Edits to a minibinder against a halobacterial ring-cleaving dioxygenase

The binder covered a patch of strands and loops on a ring-cleaving dioxygenase from Halobacteria, a surface where aromatic side chains lay among arginines and glutamates. All structures here were computed, and every effect on binding was judged from the predicted interface rather than measured.

Target sequence: MDVVDLDHVAIRVSDLDRALSFYHDLLGMELRDRERYDAGEVPYVAVVAGGRHVHIVPTEEEFTVEREHICFLLRSSEVDSREELEDLLDRLREEGIEVEEGEPYRRYGAYGRAWAAYVRDPDGRRVELKIH

Starting minibinder, 87 residues: SNPIAEFIVDDLVENAPYFKSLRGVVKFIFSHLDNLMVDDASIIDDIEDGLREALKENPSPLLEEAARLAPSIKAEYAAKLEAYRRQ

Predicted structure:
Amino acid sequence: MDVVDLDHVAIRVSDLDRALSFYHDLLGMELRDRERYDAGEVPYVAVVAGGRHVHIVPTEEEFTVEREHICFLLRSSEVDSREELEDLLDRLREEGIEVEEGEPYRRYGAYGRAWAAYVRDPDGRRVELKIH
Amino acid sequence: SNPIAEFIVDDLVENAPYFKSLRGVVKFIFSHLDNLMVDDASIIDDIEDGLREALKENPSPLLEEAARLAPSIKAEYAAKLEAYRRQ
Repeated sequence: MDVVDLDHVAIRVSDLDRALSFYHDLLGMELRDRERYDAGEVPYVAVVAGGRHVHIVPTEEEFTVEREHICFLLRSSEVDSREELEDLLDRLREEGIEVEEGEPYRRYGAYGRAWAAYVRDPDGRRVELKIH
Repeated sequence: SNPIAEFIVDDLVENAPYFKSLRGVVKFIFSHLDNLMVDDASIIDDIEDGLREALKENPSPLLEEAARLAPSIKAEYAAKLEAYRRQ
């Protein structure tokens, strides 16, 4: 039997509301399990990308953000996707999100080279946003 | 040749029209090195060599400047690696 798909990844966050403001409100990832989390049934709230989950695990413990990153795909509605990505990055900057200098660039991923940019989540975790 | 350096050089050439400054080129290089968890600044010597070869067919003023300033870029990355080790 073989691996057939990614089910989820889990990340620790220092503040749930700030994390959901980034992943759900700004990036448009839908929520799952919020009510179960509020009821104490699970220790996370999930956000969704492409049917896969990221488990957002709030913690009061100190942690180090790893050098590894996650890349999320963005759906382009236009032929020239660079401008759509630049518009999103401008909105993120207006909300105080760090966008790495000079981004976007064309970067390799699961579907070849595409426009992508690195940003930082509220804990400083590196997140890559790539147009598909 | 170093496959990591070749990969980075290919991406530098691909993005040559989009760089706005030498600082942007340097940060792009460091982004790749961080992603690949490279812990030896000597790879920048291999990147320099690859850039000089690629620039024969694909001239770019910013990439030519980066190749010329490779020793300074290498020193900057070496300092960045030392800062990482202190954390």

At the start, binder helix 1 lay along the target strand running from Tyr105 to Tyr108, while helix 2 and the following loop reached across to target Arg126 and Arg67. Each mutant was made from, and compared with, the best design so far, called the baseline.

1. The modeled edit was glutamate 14 to aspartate, and it appeared to leave binding unaffected. In helix 1, Glu14 had formed a salt bridge with target Arg106. The shorter Asp14 paired with both Arg106 and Arg113, suggesting that either acid suited these target arginines. The baseline kept Glu14.

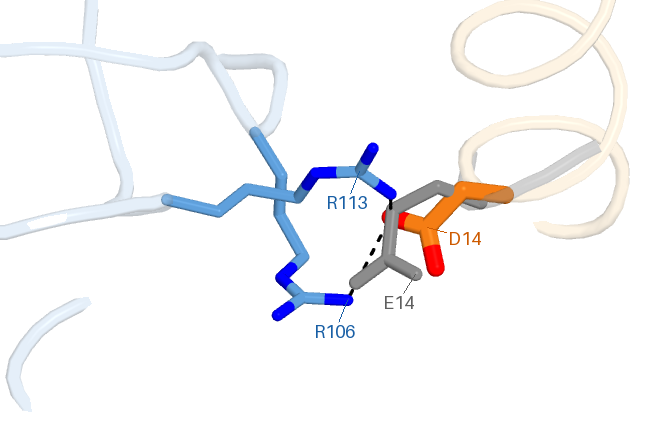
Glutamate 14 to aspartate, with the old side chain gray, the new one orange, and target Arg106 and Arg113 blue. These views use one predicted model apiece and draw its polar contacts as dashes; the text goes by what most predictions agree on, which may be fewer bonds.

2. Glycine 24 to histidine: a better predicted binder. Gly24, in helix 2, had only grazed target Tyr105, whereas His24 rested against target Glu101 and Gly102. The ring probably filled space that glycine left empty. This mutant became the baseline.

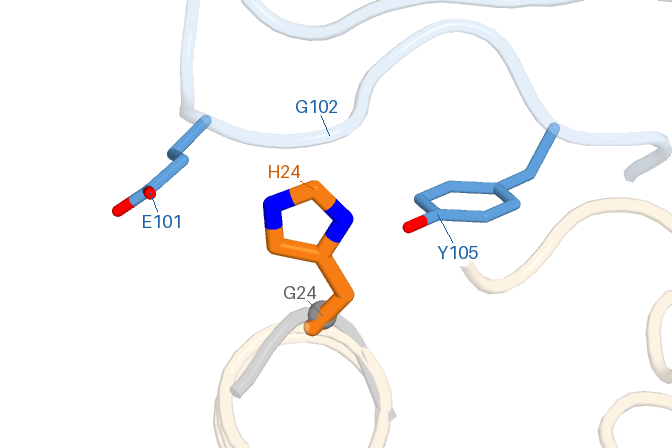
Glycine 24 to histidine, with target Glu101, Gly102 and Tyr105.

3. Binding was computed for lysine 27 to aspartate with serine 31 to glutamine, which together helped. In helix 2, Lys27 had brushed target Glu101, and Asp27 made no lasting contact. Ser31 had hydrogen-bonded to target Arg126, while the longer Gln31 bonded to target Glu100, Glu103 and Arg107 and leaned on Tyr118. Binder Asp34 and Asp39 also gained salt bridges. Neither edit was tested alone, and both were carried forward.

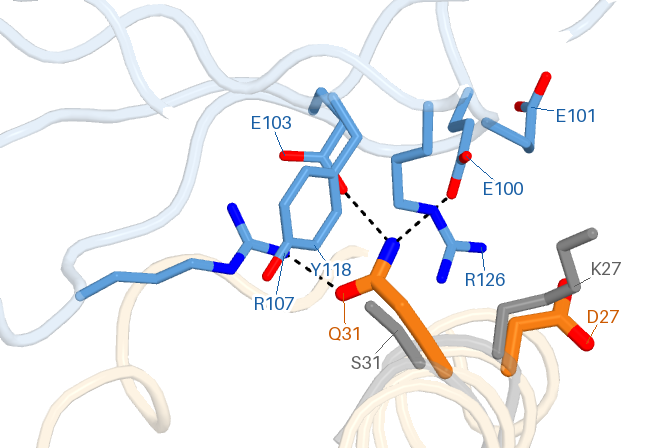
Serine 31 to glutamine and lysine 27 to aspartate, with target Glu100, Glu101, Glu103, Arg107, Tyr118 and Arg126.

4. In silico, histidine 24 to glutamate, glutamine 31 to serine and methionine 37 to glycine together lowered affinity greatly. Glu24 lost the hydrogen bond to target Glu101, Ser31 traded glutamine's network for a bond to target Arg126, and Gly37 gave up the loop's packing against target Arg67 and Glu68. The losses could not be weighed separately, and the baseline stood.

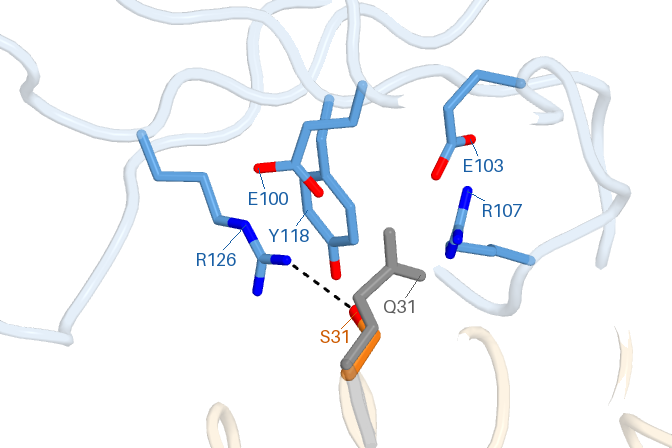
Glutamine 31 to serine, with target Glu100, Glu103, Arg107, Tyr118 and Arg126.

5. Asparagine 15 to phenylalanine was modeled with methionine 37 to leucine, and the pair appeared to impair binding severely. Asn15, in helix 1, had nestled against target Tyr105 and Arg106 and hydrogen-bonded to the latter's backbone. The mutant could not be placed reliably, leaving no new contacts to interpret. Neither edit was kept.

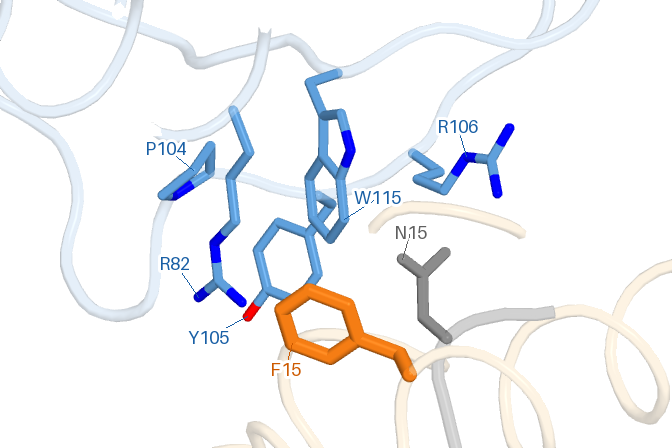
Asparagine 15 to phenylalanine, with target Tyr105, Arg106 and Trp115.

6. Phenylalanine 7 to histidine: a worse predicted binder. Both rings lay against target Tyr108 from helix 1, so the contacts did not explain the drop. The smaller, more polar histidine may have been a poorer partner for tyrosine. Phe7 stayed.

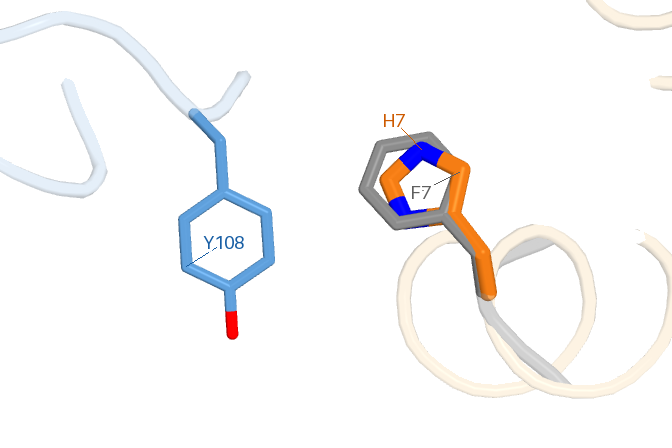
Phenylalanine 7 to histidine, with target Tyr108.

7. Binding was computed for asparagine 15 to aspartate, which hurt it badly. No dependable bound arrangement emerged. Aspartate has nearly the shape of asparagine but carries a charge and lacks the amide hydrogen-bond donor, which the backbone of target Arg106 may have needed. The edit was dropped.

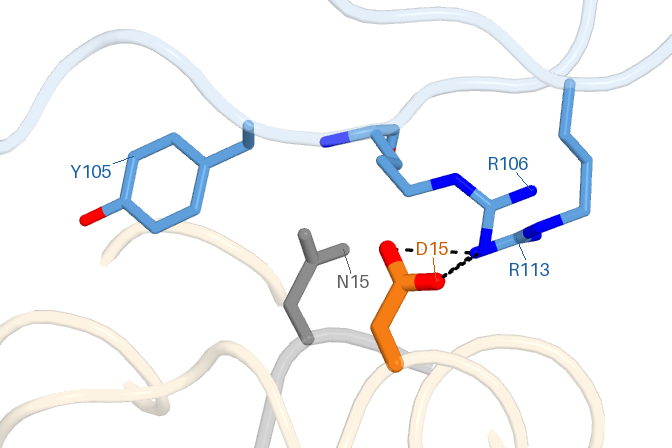
Asparagine 15 to aspartate, with target Tyr105, Arg106 and Arg113.

8. In silico, glutamate 14 to tyrosine lowered affinity sharply. Tyr14 still touched target Arg106 and Arg113 and hydrogen-bonded to Arg106, but the salt bridge was gone, as was the packing of binder Asn15 against that arginine. Given that aspartate was tolerated, negative charge seemed to matter here. Glu14 remained.

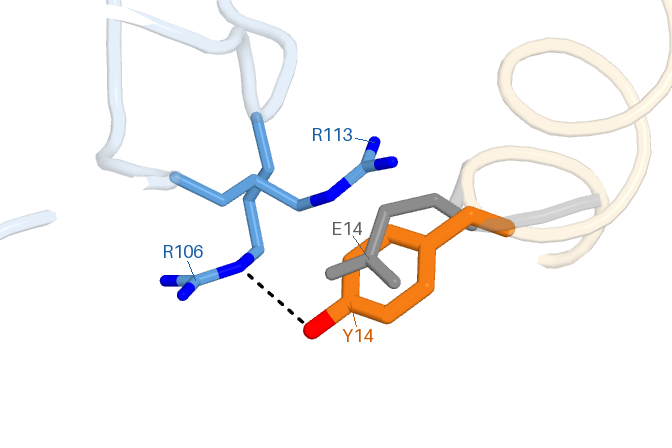
Glutamate 14 to tyrosine, with target Arg106 and Arg113.

9. The modeled edit was asparagine 15 to glutamate, and it appeared to weaken binding greatly. As with aspartate, the binder's placement was uncertain. An acid apparently could not replace the amide beside target Tyr105 and Arg106, despite the positive charge nearby. The baseline was unchanged.

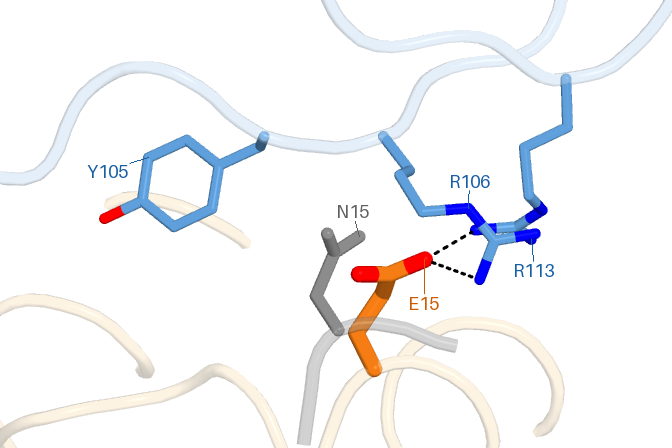
Asparagine 15 to glutamate, with target Tyr105, Arg106 and Arg113.

10. Phenylalanine 28 to histidine: weaker predicted binding. Either side chain met target Tyr105 from helix 2, so no lost contact accounted for the result. That tyrosine plausibly preferred the more hydrophobic ring. Phe28 was retained.

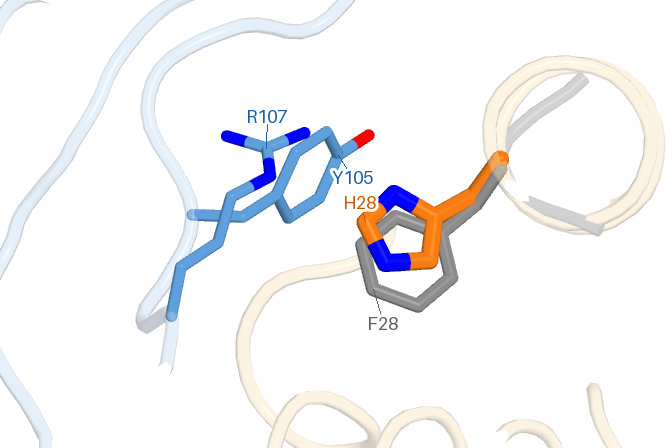
Phenylalanine 28 to histidine, with target Tyr105 and Arg107.

11. Binding was computed for methionine 37 to phenylalanine, which helped. This loop residue sat against target Arg67 and Glu68 both before and after. With the partners unchanged, the gain may have come from a flat, rigid ring covering them better than a flexible chain. This mutant became the baseline.

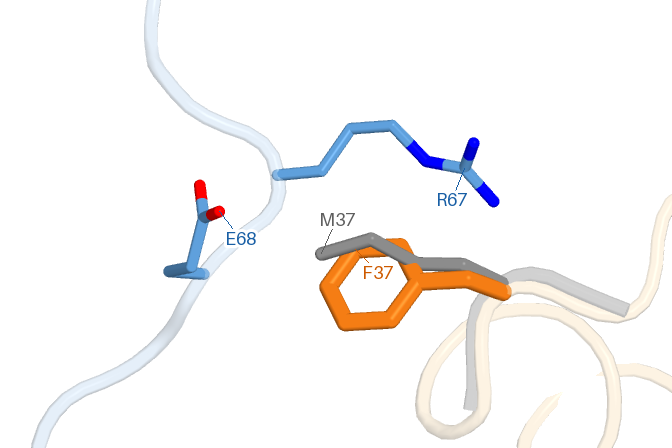
Methionine 37 to phenylalanine, with target Arg67 and Glu68.

12. In silico, asparagine 35 to serine left affinity about the same. Asn35, in helix 2, had touched target His69 and hydrogen-bonded to target Tyr118 and Arg126. Ser35 scarcely reached them, which suggested that those bonds brought little net benefit. The baseline did not change.

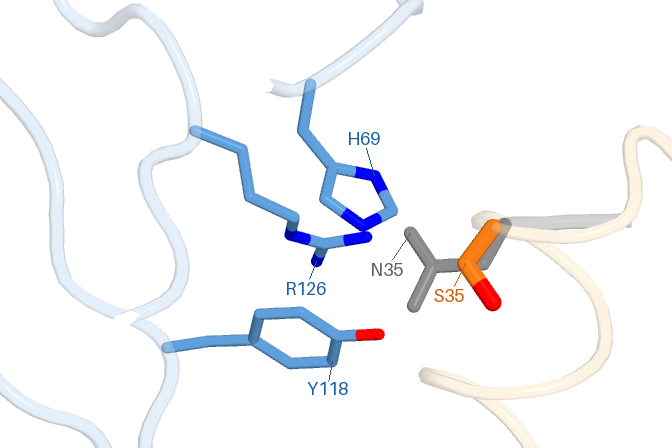
Asparagine 35 to serine, with target His69, Tyr118 and Arg126.

13. Asparagine 35 to histidine was modeled, and it appeared to impair binding. His35 hydrogen-bonded to target His69 instead of Tyr118 and Arg126. Since serine had shed the same bonds harmlessly, the ring's bulk seemed the likelier problem. The edit was not kept.

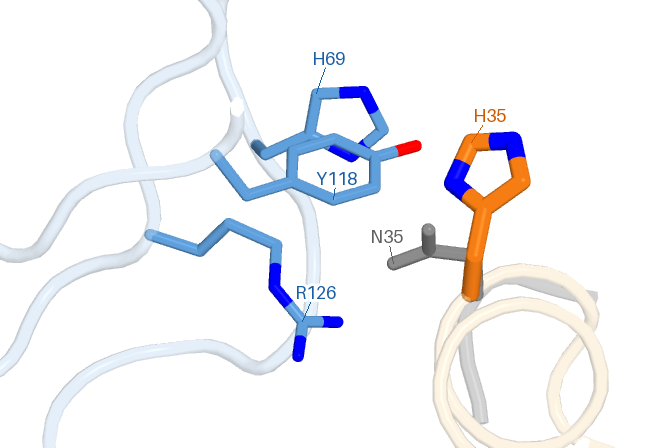
Asparagine 35 to histidine, with target His69, Tyr118 and Arg126.

14. Histidine 32 to glutamate, asparagine 35 to serine and tyrosine 84 to arginine: a better predicted binder. Neither His32 in helix 2 nor Tyr84 in helix 4 had held a stable contact in the baseline. Glu32 now skimmed target Arg107, perhaps with some charge attraction, but Ser35 lost asparagine's hydrogen bonds and Arg84 sat near the like-charged target Arg67. The contacts did not clearly explain the gain. All three edits entered the baseline.

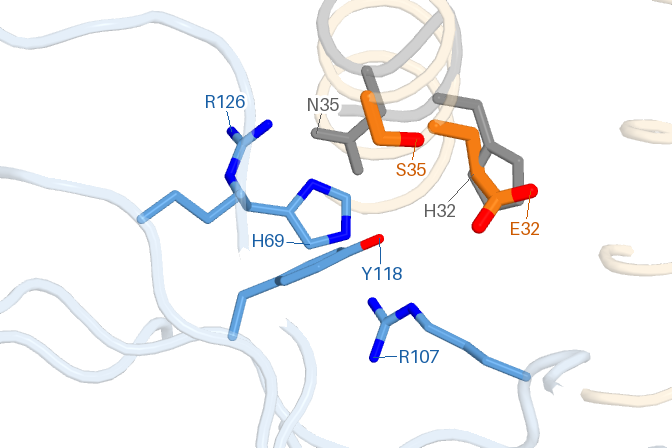
Asparagine 35 to serine and histidine 32 to glutamate, with target His69, Arg107, Tyr118 and Arg126.

15. Binding was computed for asparagine 15 to histidine, which hurt it greatly. His15 kept the bond to the backbone of target Arg106 and lay against target Tyr105 and Trp115, but neither it nor binder Glu14 packed against Arg106 any longer. The larger ring probably disturbed the local fit. Asn15 stayed.

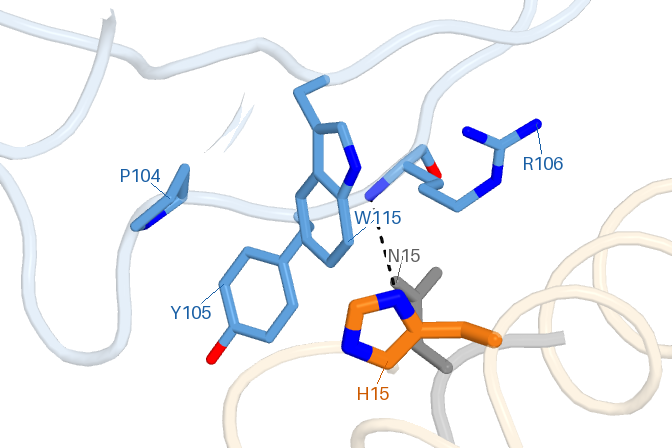
Asparagine 15 to histidine, with target Pro104, Tyr105, Arg106 and Trp115.

16. In silico, asparagine 15 to glutamine lowered affinity steeply. Gln15 preserved the backbone hydrogen bond to target Arg106 but not the packing against it, and binder Gln31 lost its bond to target Glu100. Even the same amide, one carbon farther out, seemed to shift the interface. The baseline stood.

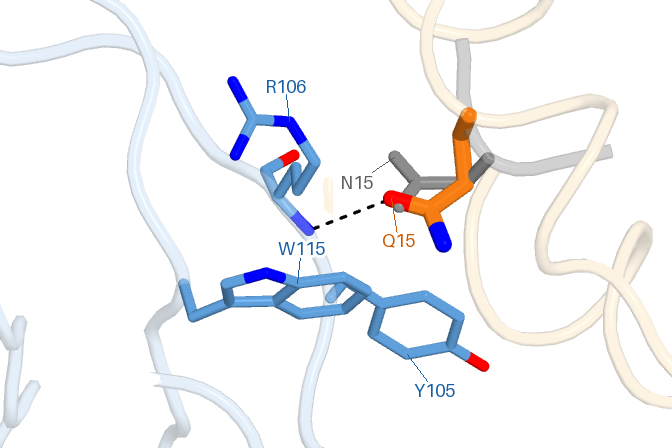
Asparagine 15 to glutamine, with target Tyr105, Arg106 and Trp115.

17. The modeled edits were asparagine 15 to leucine, phenylalanine 19 to isoleucine and arginine 84 to tryptophan, and they appeared to impair binding severely. Leu15 fitted against target Tyr105 and Arg106, but its side chain could not hydrogen-bond. Ile19, in the loop after helix 1, lost contact with target Tyr105, and Trp84 hardly met target Arg67. No single edit could be blamed, and none was kept.

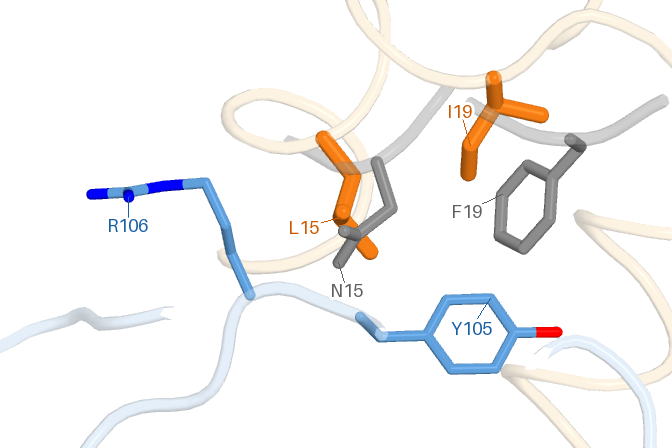
Asparagine 15 to leucine and phenylalanine 19 to isoleucine, with target Tyr105 and Arg106.

18. Histidine 24 to methionine: a worse predicted binder. In this baseline His24 only lightly touched target Glu101, Gly102 and Tyr105. Met24 settled against that tyrosine, while binder Asp27 and Gln31 lost their packing and hydrogen bond, respectively, with target Glu100. The new contact may have displaced helix 2. His24 remained.

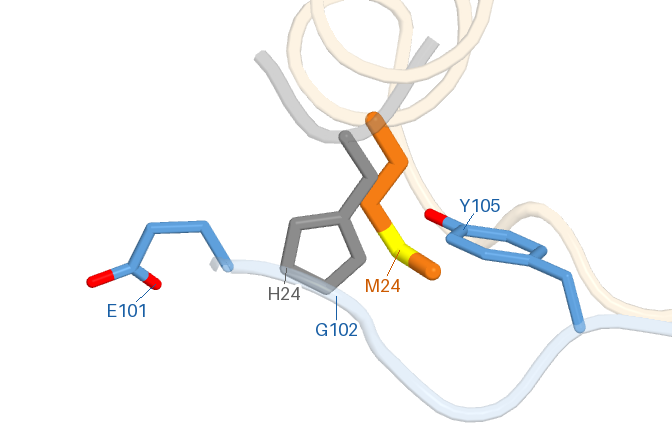
Histidine 24 to methionine, with target Glu101, Gly102 and Tyr105.

19. Binding was computed for aspartate 39 to tyrosine, which hurt it. Loop residue Asp39 had formed a salt bridge with target Arg67, which Tyr39 merely grazed, and binder Asp34 lost its bridge to the same arginine. Lost charge pairing was the likely cause. The edit was discarded.

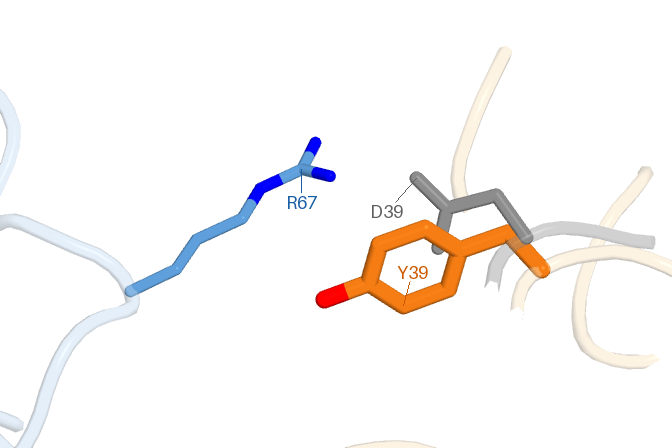
Aspartate 39 to tyrosine, with target Arg67.

The best design was mutant 14, which differed from the start by His24, Asp27, Gln31, Glu32, Ser35, Phe37 and Arg84. It was predicted to bind far better than the starting design, through a confidently modeled interface.

Final sequence: SNPIAEFIVDDLVENAPYFKSLRHVVDFIFQELDSLFVDDASIIDDIEDGLREALKENPSPLLEEAARLAPSIKAEYAAKLEARRRQ

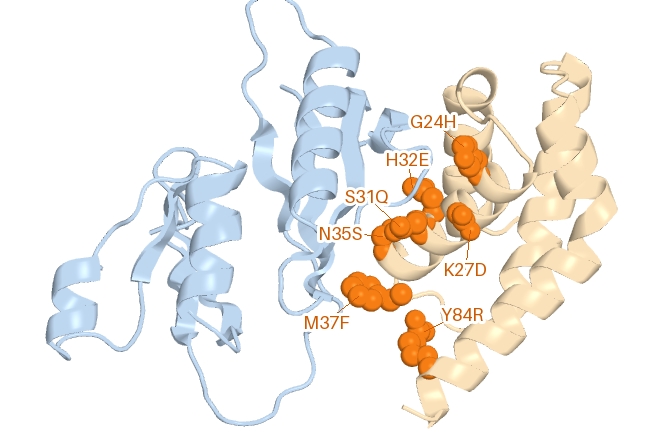
The whole final complex, with the target pale blue, the binder pale orange, and side chains that differ from the start as orange spheres.

The predictions favored, above all, asparagine at binder position 15, fitted against target Tyr105 and bonded to the backbone of target Arg106. Every mutant that replaced it fared far worse, even when that bond survived. They also favored acids facing the target's arginines: glutamate or aspartate at binder position 14 and aspartate at 39, with tyrosine disfavored at both. Phenylalanine was preferred to histidine at binder positions 7 and 28, against the target's tyrosines, and to methionine at 37, against target Arg67 and Glu68.

Along binder helix 2, the predictions favored histidine over glycine or methionine at 24, and a small polar residue over histidine at 35. Gln31 made several polar contacts, but like Asp27, Glu32 and Arg84 it was supported only in combination. The changes to avoid were a charged or larger side chain at 15, a neutral residue in place of a salt-bridging acid, and a polar ring where phenylalanine met a target tyrosine.